Shaping a minibinder against a Eubacteriales helix-turn-helix protein

The target, a helix-turn-helix protein from Eubacteriales: MREKSIYQRAREQSGLTQEKAAELLNIATETIASYECGRRNIPDDIVVDMAELYDCPILCYKHLRKKGTGKTLPEVDVTSLSHAVVMLLKNVDDVREQSNKMLNIAYDNIIDEEEFEEWHRVLNCINGLQKSCLTIQYCRGGY

The starting binder: MSEESMFKIAEVGFQLASQLKKFFEEVFESAKKGIMDAEEFRQRTNDLFDDFWEKVREIIKSS

Modelled complex:
Amino acid sequence: MREKSIYQRAREQSGLTQEKAAELLNIATETIASYECGRRNIPDDIVVDMAELYDCPILCYKHLRKKGTGKTLPEVDVTSLSHAVVMLLKNVDDVREQSNKMLNIAYDNIIDEEEFEEWHRVLNCINGLQKSCLTIQYCRGGY
Amino acid sequence: MSEESMFKIAEVGFQLASQLKKFFEEVFESAKKGIMDAEEFRQRTNDLFDDFWEKVREIIKSS
């Protein structure tokens, strides 16, 4: 039994083929294959794109843990980290506010143009929160 | 607050964001089909946020 990489598992969980994922990521199918088999290191920005595409938010964290051996993570002083956590908590409040606006608008159980735009605002807030959490976790000290 | 507590808060925040993303995709699909129960979804949303803040309070309290 061949052990699948974290990237291959995430892609397969999302139901995408290598060819379809490559198309949506705007990279070659051969590049995805080399990433998944470990012949080539995956750029961090591609892993972020993969996490979003595969609906696999934890993939960025797993990626950082996998490559932490022998690699120095960016140093973040305690003051900068505290500020990032405060902004994270503010983002949670923003997501709650936007979620309530969305649910109030959708009360009629009909998707119209206004509800569609509010849906995107809610998703953008959630994506922002997710990226804030990943940024903080990415700055965590190496091994 | 310790660095470990701050990273724990980030982990709990990541879990919340993941749950909300999946949940609001369900809300959108239900609304498209005309079967959304807005009061049910509001309650489930409140539960997710309340759980998040409870976890954050415990992390801060234990730090």

The binder's two helices, joined by a loop, lie along a mostly helical site on the target. The site runs from target L81 and R140 at one end, past V92 and R96, to W119 and N109 at the other. All structures and binding changes here are computed by a model, and none is measured. Each mutant is built on the incumbent, the best design so far, and substitutions always name binder residues.

True or false: with E4→Y/E11→K/F49→R, the binder is predicted to bind less well than the starting design. True, far less well, and it has no reliable pose. On the second helix, F49 lay against target V92, V95 and R96. Arginine would put a positive charge beside nonpolar groups and another arginine, a plausible problem, though the substitutions cannot be judged separately.

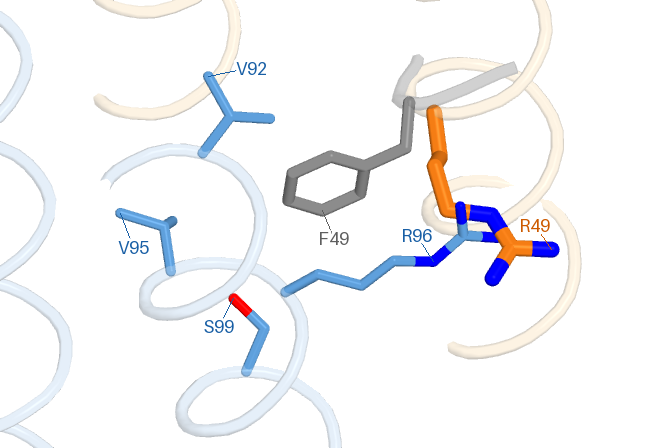
F49→R laid onto the earlier pose near target V92, V95 and R96, with the old side chain gray, the new one orange and target residues blue. These views use one predicted model apiece and draw its polar contacts as dashes; the text follows the consensus of the predictions, so the two can differ.

Is the binder improved by F7→W/E39→M/F49→L? It appears not; predicted binding worsens. On the first helix, F7 touched target L81, I136, C139 and R140, but tryptophan keeps only I136. L49 keeps R96 and loses the valines, while position 39 stays out of contact. Both phenylalanines seem to fit better than their replacements.

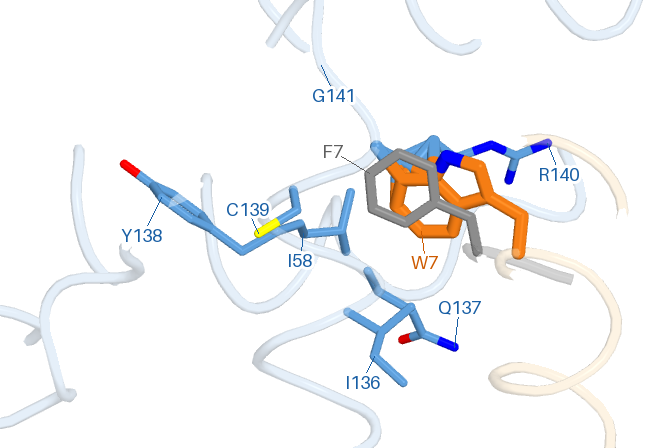
F7→W beside target I136, C139 and R140.

What is the expected affinity change for L16→V/F24→Y/M36→K? A large decrease, with no dependable placement on the target. L16 had touched target V92, F24 sat among M102, L103, W119 and V122, and loop residue M36 met A106 and N109. Shortening one nonpolar side chain while making the others more polar may be too much at once.

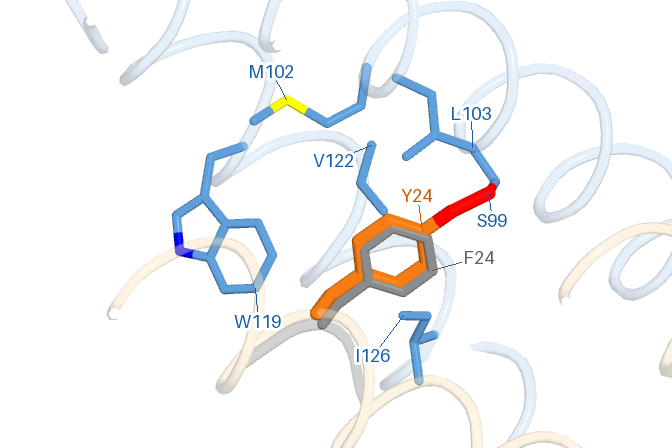
F24→Y among target S99, M102, L103, W119 and V122.

Please excuse the basic question, but what does F7→R/F14→N/S30→D do to predicted affinity? It reduces it. R7 hydrogen-bonds to the target backbone at I136, Q137 and C139, and N14 to target Q130, while D30 makes no lasting contact. The new bonds apparently fail to repay the lost aromatic packing, including that of F14 on target C133 and L134.

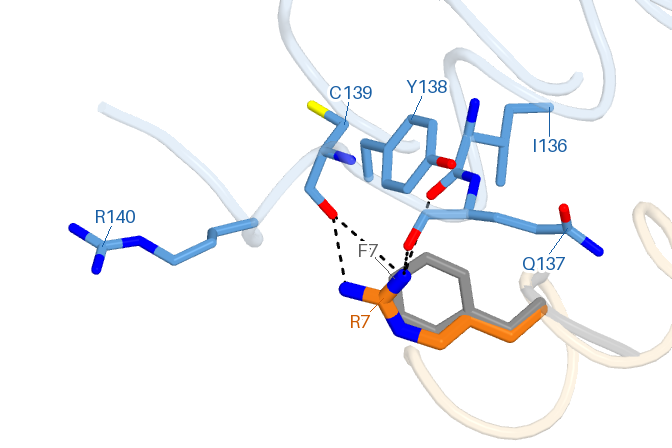
F7→R near target I136, Q137 and C139, with the old binder laid onto the new pose.

True or false: F14→L/L16→F/E25→M is expected to weaken binding. False; it binds about as well in the model. L14 still covers target C133 and L134, F16 adds L129 to its contact with V92, and position 25 lets go of W119. Positions 14 and 16 seem to accept other sizeable nonpolar residues, but the incumbent stays.

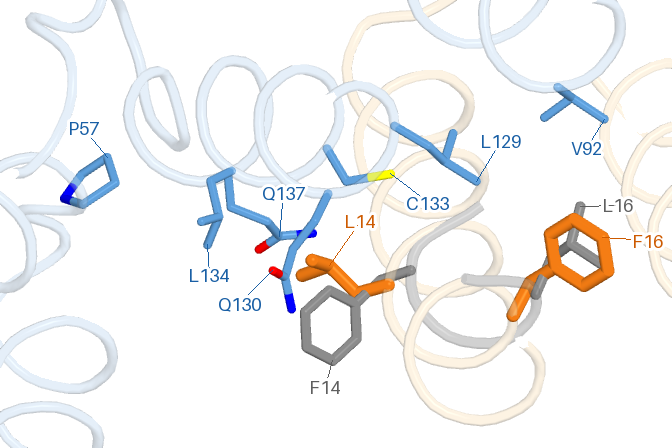
F14→L/L16→F with target V92, L129, C133 and L134.

Does F24→H/E25→L/F28→E improve the binder? It appears not; the prediction hardly moves. H24 keeps target M102 and hydrogen-bonds to W119, E28 retains W119 but loses I111 and F116, and L25 has no stable contact. The polar bonding may offset the lost packing.

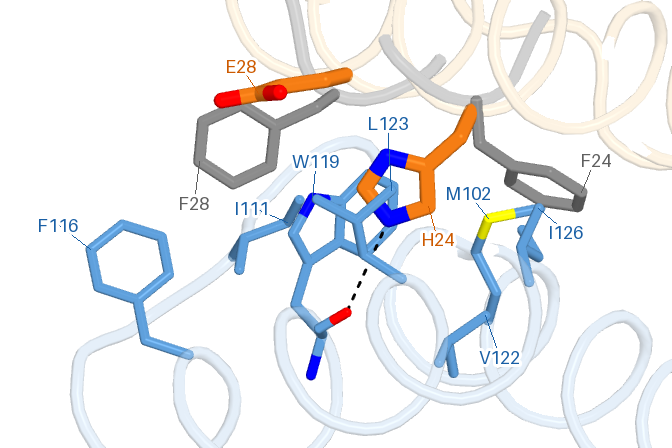
F24→H/F28→E around target M102, F116 and W119.

What affinity change is expected from I35→L/M36→T in the loop? None to speak of. Position 35 only grazed target N109, and T36 keeps A106 while giving up methionine's packing and backbone hydrogen bond with N109. Those contacts look dispensable.

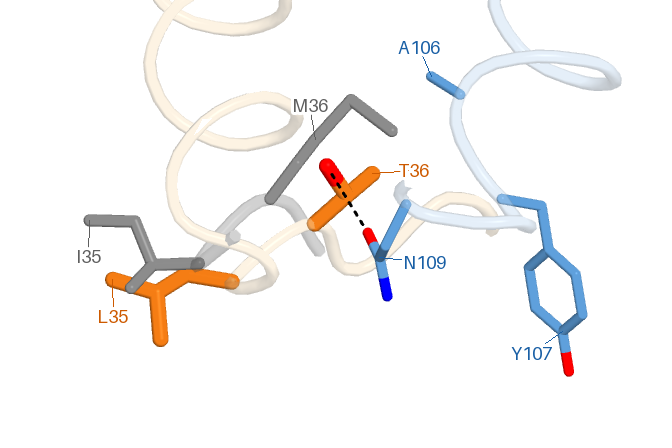
I35→L/M36→T beside target A106, Y107 and N109.

What does E11→D/M36→F/N46→D do to predicted affinity? It raises it, and this mutant becomes the incumbent. E11 only brushed target Q137, whereas the shorter D11 hydrogen-bonds to it and forms a salt bridge with R140. D46 turns a hydrogen bond with target R96 into a salt bridge, and F36 rests on A106 and N109. Pairing acids with arginines is a likely benefit, though the credit is shared.

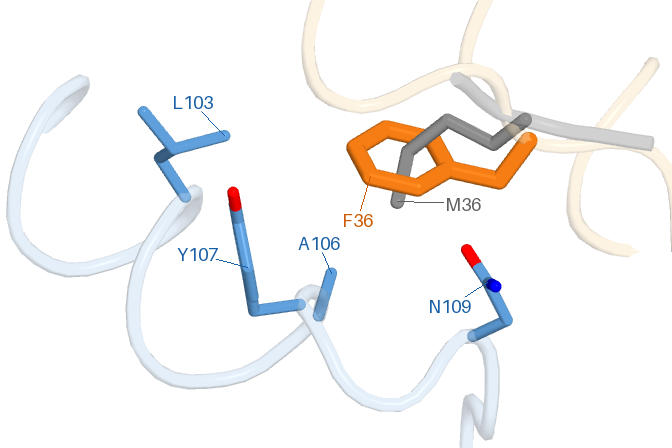
M36→F beside target L103, A106, Y107 and N109.

True or false: with V27→F/F52→H, predicted binding falls below the incumbent's. True, it does. F27 adds target M102 to its contact with W119, but H52 loses L89 and keeps only V92. Histidine may be too polar for that patch, or the ring at 27 may crowd its neighbours.

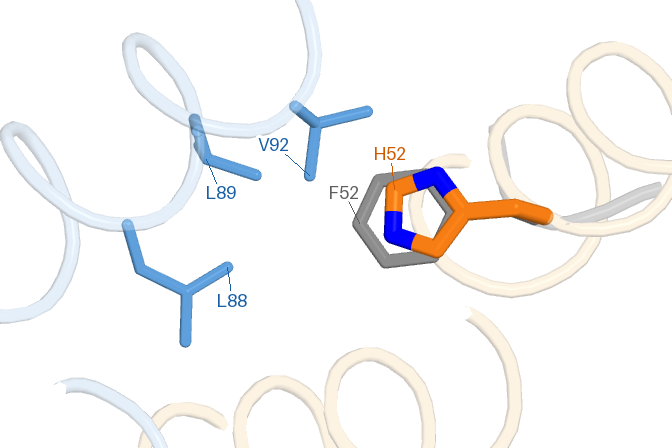
F52→H near target L88, L89 and V92.

Is the binder improved by D11→E/D46→N/F49→M? It appears not; modelled binding weakens. The reversions remove the salt bridges to target R140 and R96. M49 touches the same residues as phenylalanine, though a flexible chain may fill the space less well than a ring.

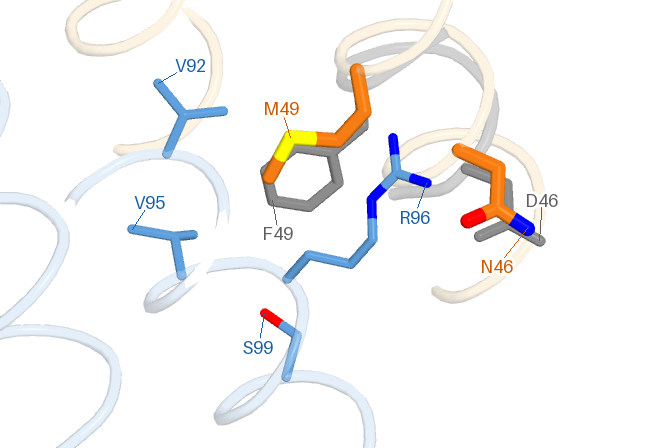
D46→N/F49→M beside target V92, V95 and R96.

What is the expected affinity change for A10→M/L20→I/F28→W? A steep drop. A10 sat against target I136 and Q137, while methionine reaches to A84, V85, L88 and C133, and the D11 salt bridge disappears. I20 keeps target I126, and W28 adds I111. A long side chain at 10 may displace the first helix despite its extra contacts.

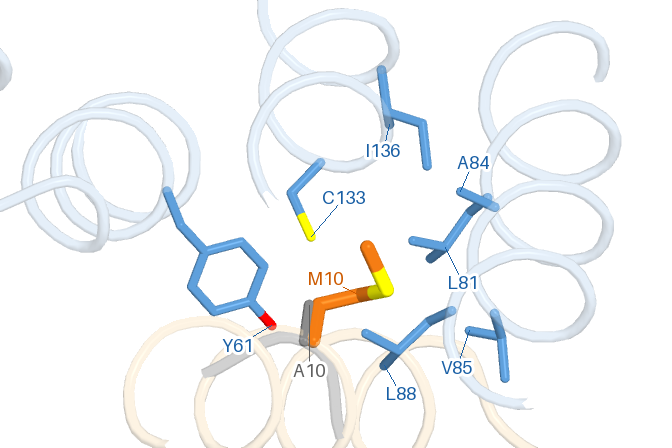
A10→M among target A84, V85, L88 and C133, with the old binder laid onto the new pose.

And what does E3→K/K8→E/G13→N do to predicted affinity? It reduces it sharply. K3 adds target V78 to L81, and position 8 remains out of contact. G13 scarcely touched target L129 and C133, whereas asparagine presses on L88 and C133. A polar amide in that tight, nonpolar space is a possible cause.

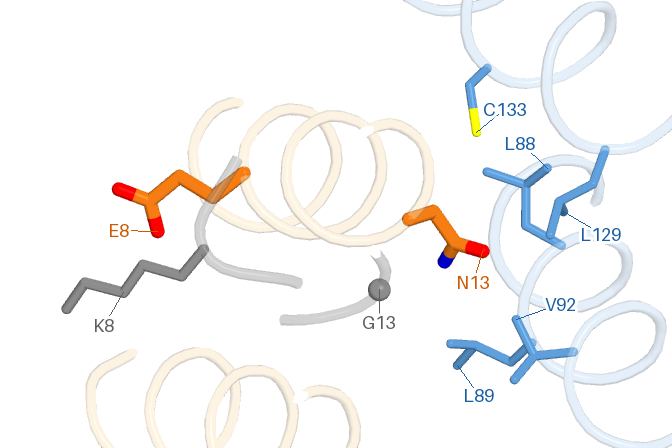
K8→E/G13→N with target L88, L129 and C133.

True or false: D11→E/A17→V/F24→L is predicted to cost affinity. False; it binds about as well. V17 keeps target L129 and Q130, and L24 still packs on W119 and V122. E11 again loses its bonds to target Q137 and R140, which suggests that the earlier loss with D11→E owed more to position 46 or 49.

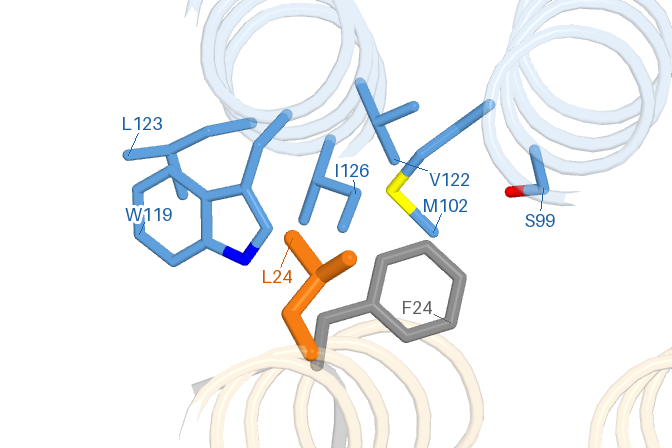
F24→L among target M102, W119, V122 and L123.

Is the binder improved by E3→M/T45→N/K61→R? In the model it appears so, and this mutant is the new incumbent. M3 adds target Y143 to L81, a nonpolar setting that should suit methionine. T45 had no regular partner, but N45 hydrogen-bonds to target S99 and N100 and touches L103. R61 stays off the interface, so the gain probably comes from the other substitutions.

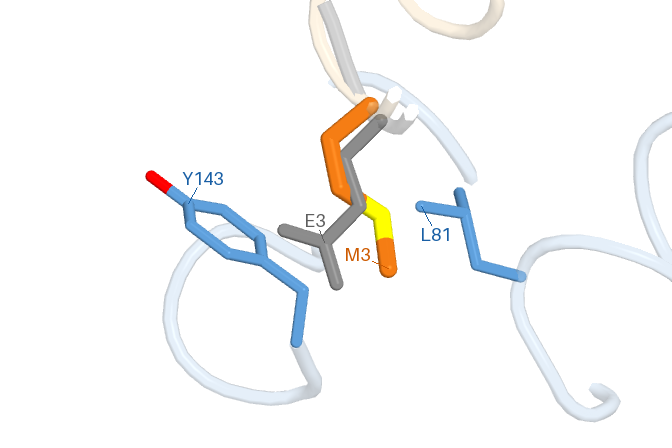
E3→M beside target L81 and Y143.

What affinity change is expected for A17→F/L20→Q/F24→Y? A decrease. F17 adds target I126, Q20 adds V95, and Y24 hydrogen-bonds to S99, but binder K21 loses its hold on I126 and N127. Extra bulk and polar groups may suit this largely nonpolar stretch poorly. The pose survives, so tyrosine at 24 need not abolish it.

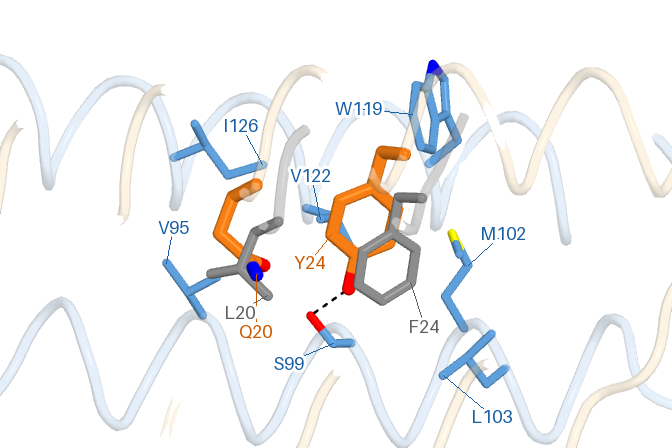
L20→Q/F24→Y near target V95, S99, W119 and I126.

Please excuse another basic question, but what does V27→G/A38→V do to predicted affinity? It raises it, and the mutant takes over as incumbent. A38 touched only target Y107, while valine also reaches A106 and N109, with a backbone hydrogen bond to the latter. G27 gives up target L103, but binder F41 now packs there and F36 reaches W119. Removing the side chain at 27 may make room for these rings.

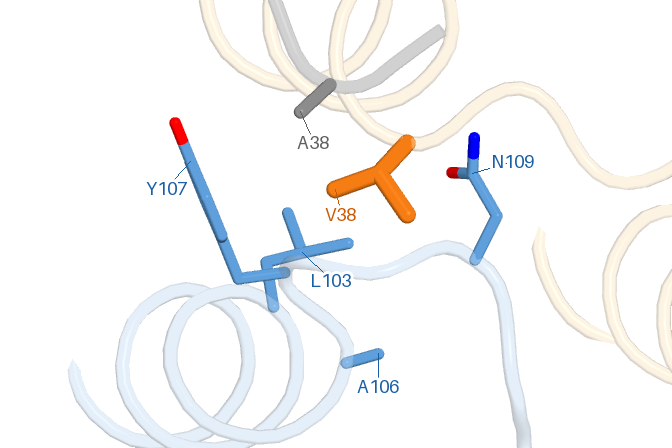
A38→V beside target A106, Y107 and N109.

True or false: with E4→K/D37→I/E39→I, the binder is predicted to fall short of the incumbent. True, by a wide margin, and no trustworthy pose remains. E4 had formed a salt bridge with target R140, which lysine would repel. D37 and E39 had little or no target contact, but replacing them with isoleucine could disturb the loop and the start of the second helix.

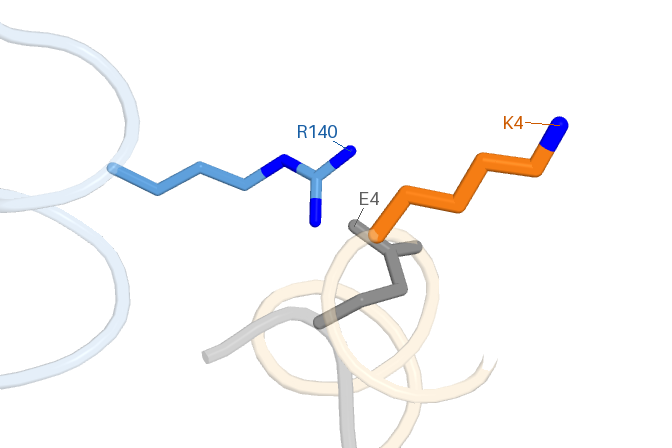
E4→K laid onto the earlier pose beside target R140.

Does L20→Y/F49→M improve the binder? It appears not; predicted binding is much worse. Y20 adds target V95 to I126, and M49 keeps the same partners. However, D46 and D50 lose their salt bridges to target R96, and N45 its bond to S99. The bulky tyrosine may push the second helix away, although methionine could contribute.

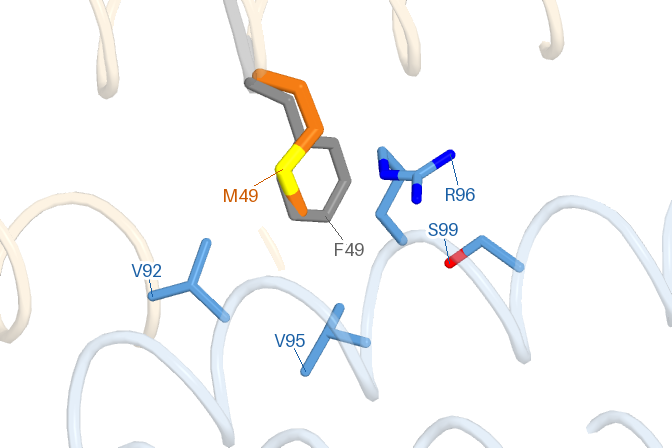
F49→M beside target V92, V95 and R96.

The best design overall carries E3→M/E11→D/V27→G/M36→F/A38→V/T45→N/N46→D/K61→R. It has a confidently modelled interface and is predicted to bind far better than the start.

Its sequence: MSMESMFKIADVGFQLASQLKKFFEEGFESAKKGIFDVEEFRQRNDDLFDDFWEKVREIIRSS

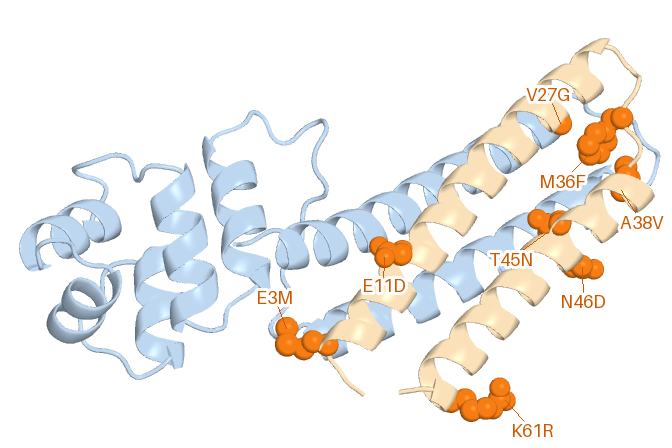
The final complex, with the target pale blue, the binder pale orange and the side chains changed from the start as orange spheres.

The predictions favor a nonpolar binder face with well-placed polar partners, although no substitution was tested alone. Phenylalanine is preferred at binder position 7, against target L81 and I136, and at 49 and 52, around target V92. Position 14 accepts phenylalanine or leucine against target C133 and L134, and position 24 accepts either, or histidine, beside target W119. Methionine at 3, leucine at 20, phenylalanine at 36 and valine at 38 extend the packing, with small residues at 10, 13 and 27.

The favored polar contacts are acids at binder positions 46 and 50 for target R96, an acid at 4 for target R140, aspartate at 11 for target Q137 and asparagine at 45 for target S99. The predictions argue against positive charges facing those arginines, extra bulk at 10, 13 or 20, and trading the packing at 7 and 14 for hydrogen bonds.